# Nanobody variants against an SRPBCC family protein

The target is an SRPBCC family protein from a Candidatus Rokubacteria bacterium.

Target sequence: MPPLSHCVTAECAVPARRAYAFLADGLEVGRWALGSFAASKVGRNLFRGRSLFDGTDVLYRPVGDAARLIVDYHVGTKPQALAPRVMARVVPGEATGRDKGSCLVTLVAWRDASMSEARWERLVACHEVEIRLVQALLAEGKGP

Starting nanobody, numbered sequentially along the chain: EVQLVESGGGLVQAGGSLRLSCVASGITIANDLMAWYRQPPGNERDWVATIFQGHTLYADSVKGRFTVSRDNAKNTLYLQMNSLEPEDTATYYCWDKFKDIWGQGTLVTVSS

Backbone model:
């Protein structure tokens, strides 16, 4: 059965609230999202990035829920037709028996029904890189 | 004197192979996201391949033919290009995403 979603998780050496704030910041998305590279703000909570892969513009709106530590990324090419195809979920480290100065970050993507197998495989591989970028960028900002 | 210097380009017949090198000076690239781009004559730069922490990504047009790798001891990024086609003709550039540094490029010409 072909998978309908992909999840990837990394442990990050920062408190959960810091990871959430980073993931919810639309400009910071441009530092780790390879499909939305070099982000700029183009409207109220609306951002434009450029796909590293084909150079096309992508629009996205990060919709955060700070109480649940979830960011839904509404993504598309037109502001009125953005769809929630990607999500980030943060789990505090202590919730899973880890250090309370740490957290788990999960990226989820849902496969669009029209997406070719080749396009889906690239998205999956992209998320495997992106979760490591998130981990590295959060560690950089922690400081000594 | 921070720079990336590409080499290994040249003229090759279709079906041939080349290995490009990108040597970094004044910086360490071992933990950086590195990429190869190419600019065909008269066109924009196109993404070719990316490597970060052992994970690799490839453009559809080169997947299965090109392999990106790095040698941390030599501070060098590689692009192995096999089964070359005339459409692969371009100037190839390496890029360090974290430092936003580009090389000057190396020309690859694939003749039919």
């Amino acid at each position: 059965m072909p998978p309908l979603s992909h999840c990837v998780t990394a442990e990050c050496a920062v408190p959960a609230r810091r990871a959430y704030a980073f993931l919810a910041d639309g400009l910071e998305v441009g530092r780790w999202a390879l499909g939305s590279f070099a982000a700029s703000k183009v409207g109220r909570n609306l951002f434009r990035g450029r796909s590293l892969f084909d150079g096309t513009d992508v629009l996205y709106r990060p919709v955060g829920d700070a109480a649940r530590l979830i960011v839904d990324y509404h993504v598309g090419t037109k502001p009125q037709a953005l769809a929630p195809r990607v999500m980030a979920r943060v789990v505090p480290g202590e919730a899973t028996g880890r250090d309370k100065g740490s957290c788990l970050v999960t990226l989820v993507a849902w496969r669009d029904a029209s997406m070719s197998e080749a396009r889906w495989e690239r998205l999956v591989a992209c998320h495997e890189v992106e979760i490591r970028l998130v981990q590295a960028l959060l560690a950089e900002g922690k400081g000594p | 004197e921070v720079q990336l210097v590409e080499s290994g380009g040249g003229l090759v017949q279709a079906g041939g192979s080349l290995r490009l090198s990108c040597v970094a000076s004044g910086i360490t690239i071992a933990n950086d996201l590195m990429a190869w781009y190419r600019q065909p004559p008269g066109n924009e730069r196109d993404w070719v391949a990316t490597i970060f922490q052992g994970h690799t990504l490839y453009a559809d047009s080169v997947k299965g033919r090109f392999t990106v790798s790095r040698d941390n001891a030599k501070n060098t990024l590689y692009l192995q290009m096999n089964s070359l086609e005339p459409e692969d003709t371009a100037t190839y550039y390496c890029w360090d995403k974290f430092k936003d540094i580009w090389g000057q490029g190396t020309l690859v010409t694939v003749s039919s």

All structures and outcomes here are computed predictions, and none has been checked by experiment.

## H55Y and L57V

Q: What do H55Y and L57V, both in the binder's CDR2, do to the starting design?

A: Predicted affinity rises. H55 only grazes target E128, V129 and R132, whereas the larger Y55 packs against them and hydrogen-bonds to R132, a plausible source of the gain. The shorter V57 keeps target A125 and C126 but gives up F53 and V129. Elsewhere, binder W47 gains target R122, and binder F52 loses V129. This variant becomes the template, the design on which further mutations are made.

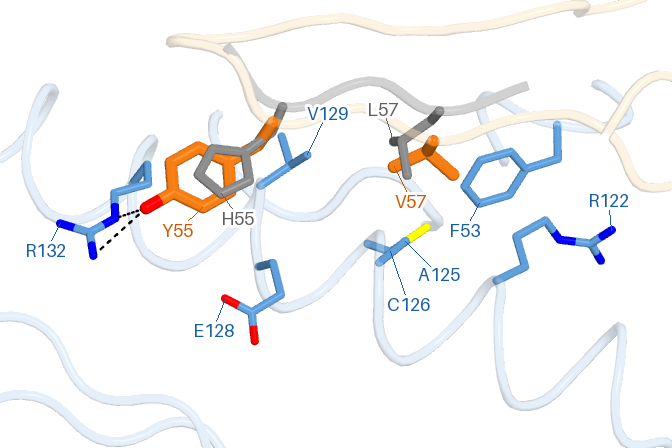
H55Y and L57V near target F53, A125, C126, E128, V129 and R132, with old side chains gray, new ones orange and target residues blue. The close-ups each come from a single predicted structure, whose polar contacts are dashed; the text goes by what most predictions agree on, which may be fewer bonds.

## F52D and V57T

Q: How does the template respond to F52D and V57T in CDR2?

A: The variant ranks far worse, with no reliable binding pose. In the template, binder F52 rests against target R132, L133 and A136, and V57 against A125 and C126. Putting a charge and a hydroxyl on these largely nonpolar contacts probably disrupts them. The template is unchanged.

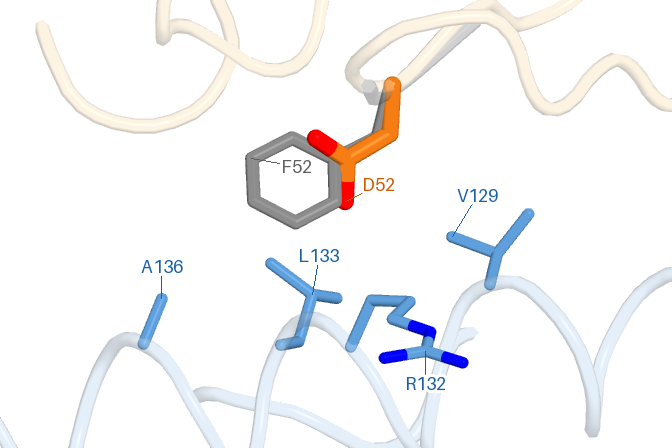
F52D overlaid on the template's pose, with target V129, R132, L133 and A136.

## F52V and Y55W

Q: What if CDR2 takes a smaller residue, F52V, and a larger one, Y55W?

A: Predicted affinity falls sharply, and the binder cannot be placed with confidence. Valine may be too short to cover target L133 and A136, while tryptophan replaces the tyrosine that hydrogen-bonds to target R132. Either could be responsible, and neither is kept.

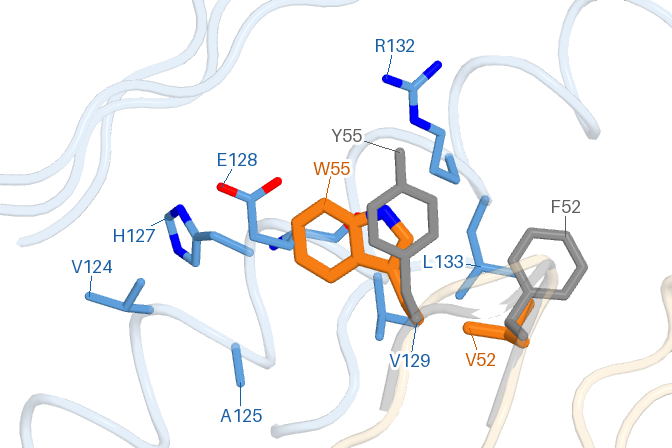
Y55W and F52V superimposed on the template's pose, near target E128, V129, R132 and L133.

## Y55F and K97R

Q: What follows from two conservative mutations, Y55F in CDR2 and K97R in CDR3?

A: This variant is expected to be a weaker binder. F55 still lies against target E128, V129 and R132, but has no hydroxyl to bond with R132. R97 keeps the lysine's contact with target F37 and its hydrogen bond to the R31 backbone, adding a bond to the G30 backbone and packing against R31. These additions do not yield a net gain, so the template stays.

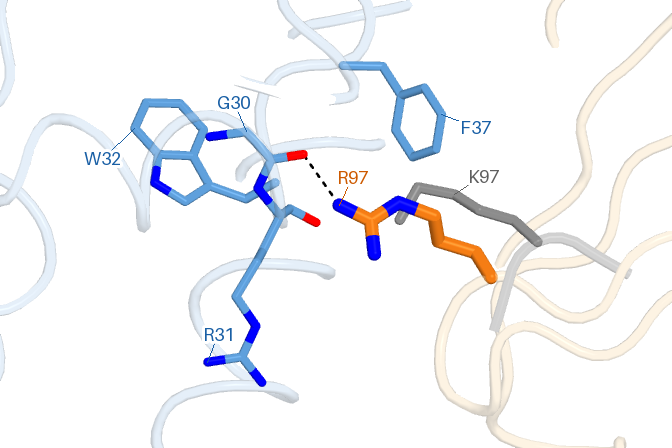
K97R beside target G30, R31, W32 and F37.

## F52W and K97D

Q: How does F52W in CDR2 fare alongside K97D in CDR3?

A: Predicted affinity is much lower, and no dependable pose emerges. Tryptophan is aromatic but may be too bulky for the spot beside target R132, L133 and A136. Aspartate is short and negative, so it is unlikely to reproduce the lysine's backbone hydrogen bond to target R31 or its packing on F37. Both are dropped.

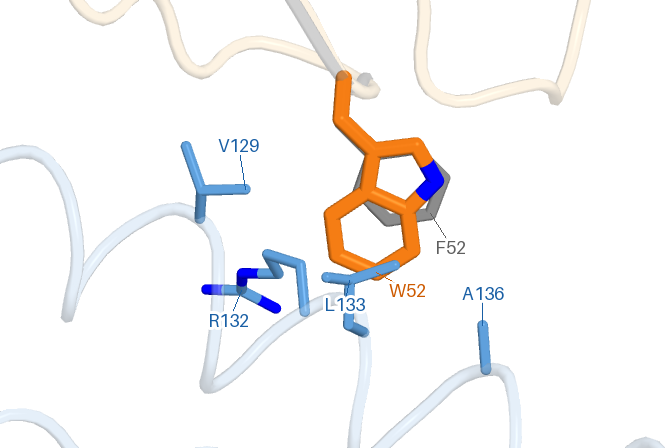
F52W laid over the template's pose, with target V129, R132, L133 and A136.

## Q53R and Y55V

Q: What is the effect of Q53R and Y55V in CDR2?

A: The pair is expected to reduce affinity greatly, and the binder's position becomes uncertain. Binder Q53 only brushes target R132, so an arginine here could bring like charges together. Valine also has much less reach than Y55 toward target E128, V129 and R132. The template keeps its place.

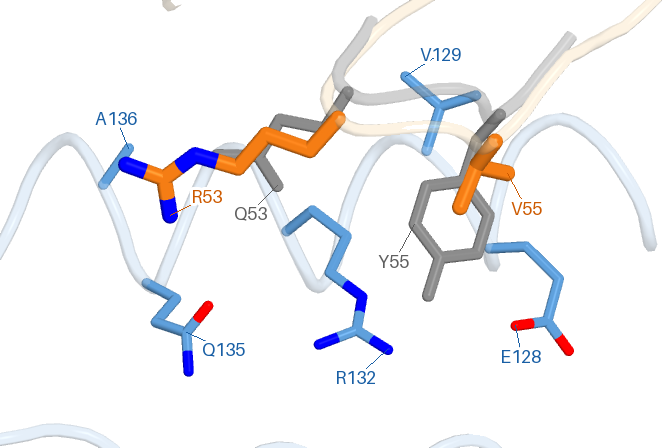
Y55V and Q53R near target E128, V129, R132, Q135 and A136.

## Y55I and V57I

Q: What happens with isoleucine at two CDR2 positions, Y55I and V57I?

A: The variant ranks worse. I55 packs on the same target residues as tyrosine, without the hydrogen bond to R132. I57 adds target V129 to A125 and C126. Binder F52 also regains V129, and binder Q53 now packs on R132 and makes a backbone hydrogen bond with it. With so much gained, the contacts do not readily explain the decline. The variant is set aside.

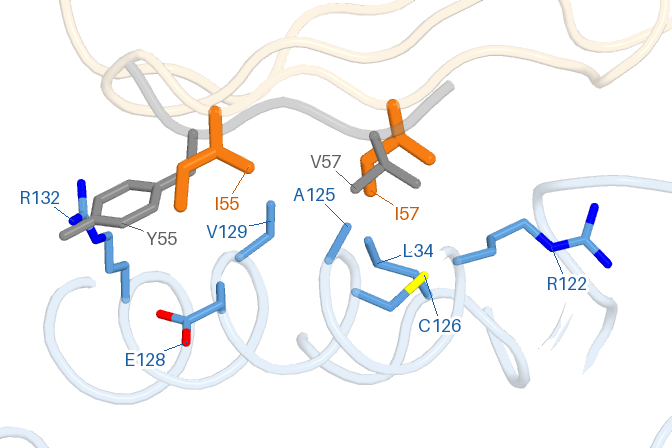
V57I and Y55I with target A125, C126, E128, V129 and R132.

## Y55K and K97W

Q: How do Y55K in CDR2 and K97W in CDR3 compare with the template?

A: Predicted affinity is lower. K55 forms a salt bridge with target E128 and still packs on V129, but loses R132. W97 spreads across target R31, L34, F37 and L52 while giving up the hydrogen bond to the R31 backbone. A lysine near positive R132 or the bulk of tryptophan might offset the new contacts. Neither mutation carries forward.

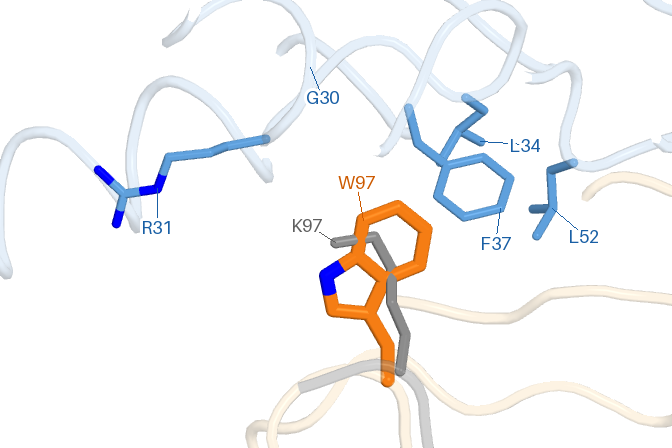
K97W among target G30, R31, L34, F37 and L52.

## F52R and F98W

Q: What comes of combining F52R in CDR2 with F98W in CDR3?

A: A much weaker binder is expected, with no convincing pose. Both of the binder's phenylalanines contact target L133 in the template. Arginine would put a positive charge beside that leucine and target R132, and tryptophan may crowd the same patch. The template is retained.

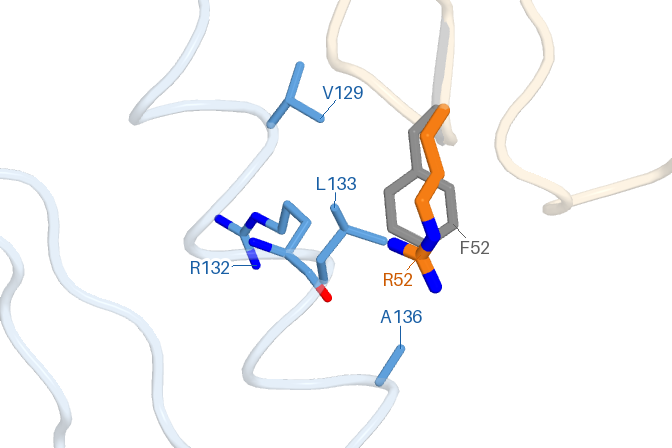
F52R mapped onto the template's pose, near target V129, R132, L133 and A136.

## F52L and K97Y

Q: Where does the design stand after F52L in CDR2 and K97Y in CDR3?

A: It ranks far worse and lacks a trustworthy pose. Leucine is hydrophobic, but may not match the flat ring of binder F52 against target R132, L133 and A136. Tyrosine also replaces the lysine next to target R31 and F37, so the cause is ambiguous. Both mutations are discarded.

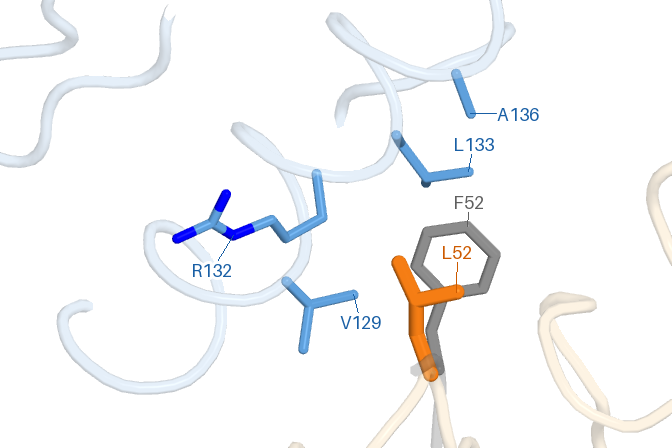
F52L beside target V129, R132, L133 and A136.

## L33I and F98L

Q: What do L33I in CDR1 and F98L in CDR3 do?

A: Predicted affinity falls steeply, leaving the binding arrangement unresolved. Binder L33 and F98 both press on target L133 in the template. The replacements remain nonpolar, which suggests that shape matters here as well as hydrophobicity. The template stands.

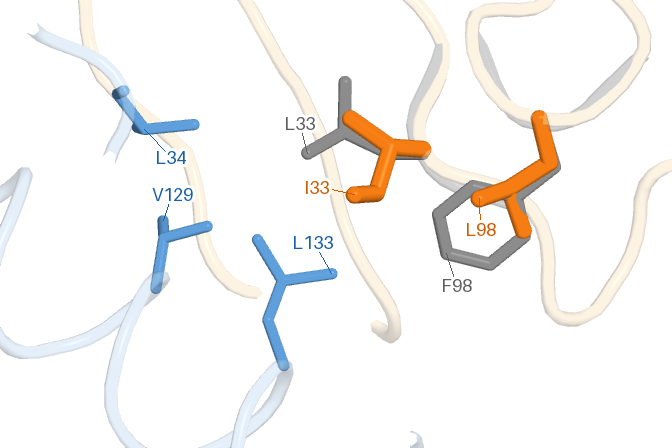
L33I and F98L overlaid on the template's pose, with target L34, V129 and L133.

## Y55L and K97I

Q: What is the result of Y55L in CDR2 together with K97I in CDR3?

A: Predicted affinity is higher. L55 packs only on target V129, giving up E128 and R132 along with the hydrogen bond. I97 keeps target F37 and loses the bond to the R31 backbone. Lost contacts do not explain a gain, though aliphatic side chains may suit these nonpolar partners and cost less to remove from water. Neither mutation can be credited alone, and both enter the template.

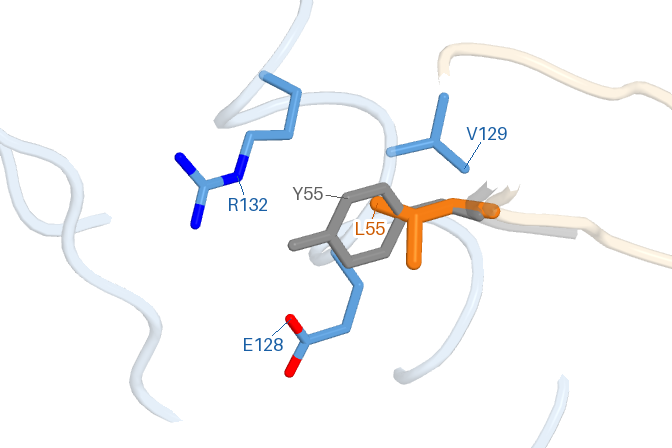
Y55L next to target E128, V129 and R132.

## Q53W and Y58W

Q: How does CDR2 respond to two tryptophans, Q53W and Y58W?

A: The variant ranks far worse. Binder Q53 has a marginal contact with target R132, and W53 makes no consistent contact at all. W58, like the tyrosine before it, only skims target R122. These small differences do not account for so large a drop. The template remains as it is.

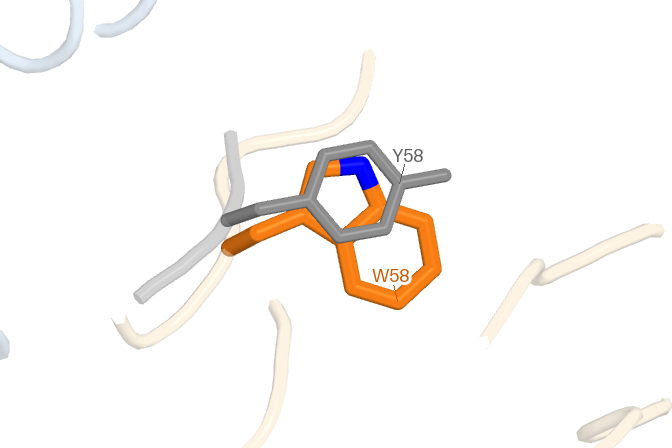
Y58W, with no target residue close enough to be drawn.

## L55D and T56V

Q: What do the neighboring CDR2 mutations L55D and T56V bring?

A: They are expected to reduce affinity substantially. The contacts hardly change: D55 still lies on target V129, and V56, like threonine, makes only glancing contact with A125 and V129. One possible cause is the aspartate's charge, placed against a nonpolar valine and near acidic target E128. Neither is adopted.

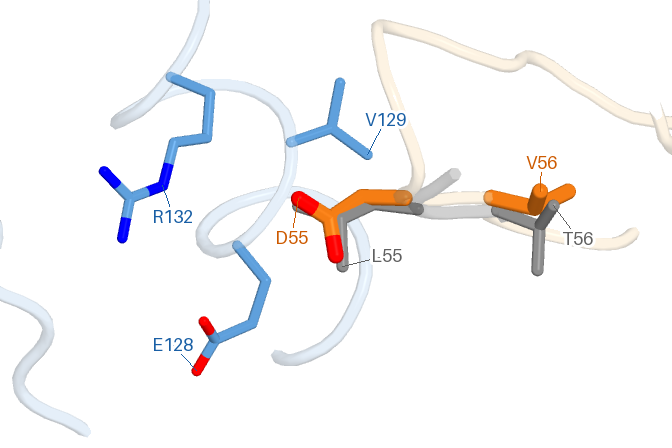
L55D and T56V near target E128, V129 and R132.

## V57I and Y58M

Q: What happens when V57I is paired with Y58M in CDR2?

A: This variant is expected to be a stronger binder. I57 keeps target A125 and C126 and trades R122 for F53 and V129, plausibly filling this hydrophobic patch better than valine. M58 has no lasting target contact, and binder D60 loses its salt bridge with R122. Since V57I ranks worse when combined with Y55I in the earlier template, the gain cannot be assigned to it alone. Both mutations join the template.

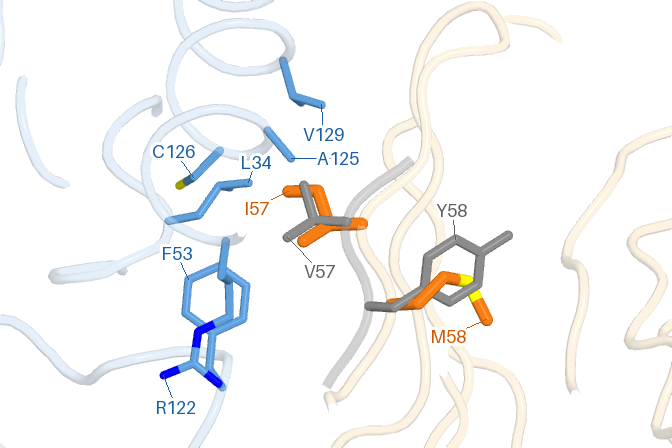
V57I and Y58M with target F53, R122, A125, C126 and V129.

## L33M and F52L

Q: How do L33M in CDR1 and F52L in CDR2 affect the template?

A: Predicted affinity is far lower, with no well-defined pose. In the template, binder L33 contacts target F37 and L133, while F52 covers R132, L133 and A136. A flexible methionine and a ringless leucine may together fit L133 less snugly. Neither is retained.

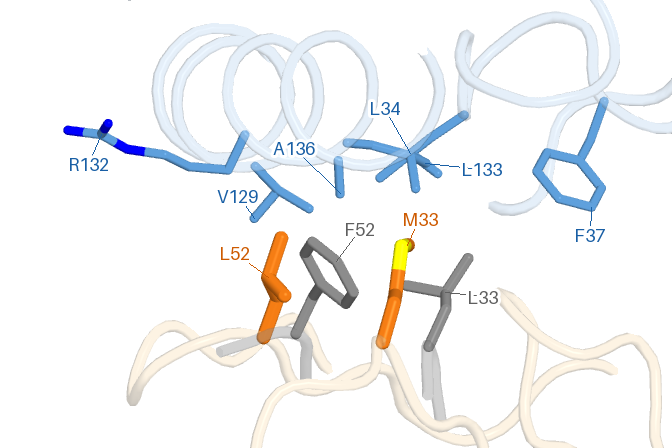
F52L and L33M near target F37, R132, L133 and A136.

## L33P and F98L

Q: What is the outcome of L33P in CDR1 with F98L in CDR3?

A: The variant ranks far worse, and its placement is unreliable. Proline restricts the backbone and has less reach than leucine toward target F37 and L133, while F98L again removes a ring from L133. The template is unchanged.

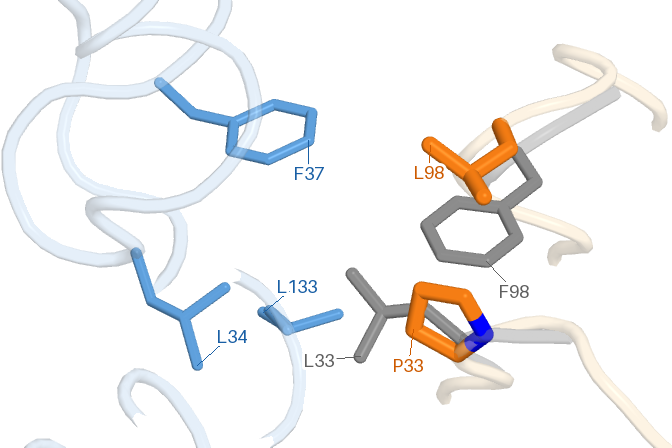
F98L and L33P superimposed on the template's pose, with target L34, F37 and L133.

## The final design and what the target favors

The best design carries H55L, L57I, Y58M and K97I. It ranks far better than the start, and its interface is predicted with confidence.

Final sequence: EVQLVESGGGLVQAGGSLRLSCVASGITIANDLMAWYRQPPGNERDWVATIFQGLTIMADSVKGRFTVSRDNAKNTLYLQMNSLEPEDTATYYCWDIFKDIWGQGTLVTVSS

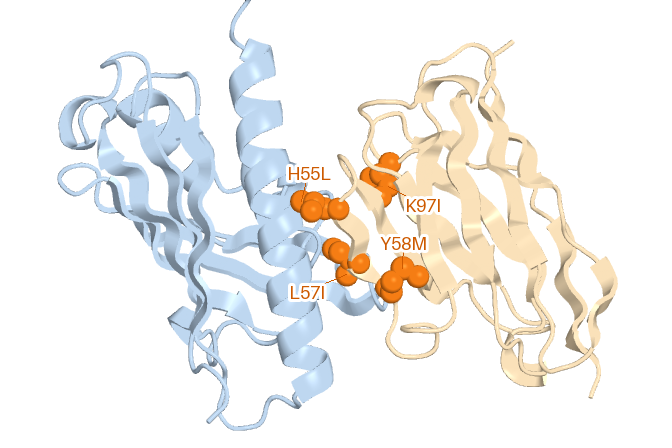
The whole final complex, with the target pale blue, the binder pale orange and side chains that differ from the start as orange spheres.

The predictions favor a mostly hydrophobic interface. Binder L33, F52 and F98 converge on a target helix at L133, with F52 also covering R132 and A136. Every variant that alters any of them loses a reliable pose. Each carries two mutations, but the pattern argues for keeping this leucine and both phenylalanines.

Medium-sized aliphatic side chains are favored nearby: binder L55 on target V129, I57 on target F53, A125, C126 and V129, and I97 on target F37. Binder M58 comes with a predicted gain but has no consistent contact.

The unmutated supports are also worth preserving. Binder W47 packs on target L52, F53 and R122, and binder W95 on L52. Binder Y37 hydrogen-bonds to the backbone of that same leucine, and binder K63 forms a salt bridge with target E121.

The predictions discourage charges at binder positions 52 and 55, and no variant that introduces tryptophan ranks better. Added hydrogen bonds or salt bridges do not guarantee higher predicted affinity, and the close fit of nonpolar side chains appears to be the better guide.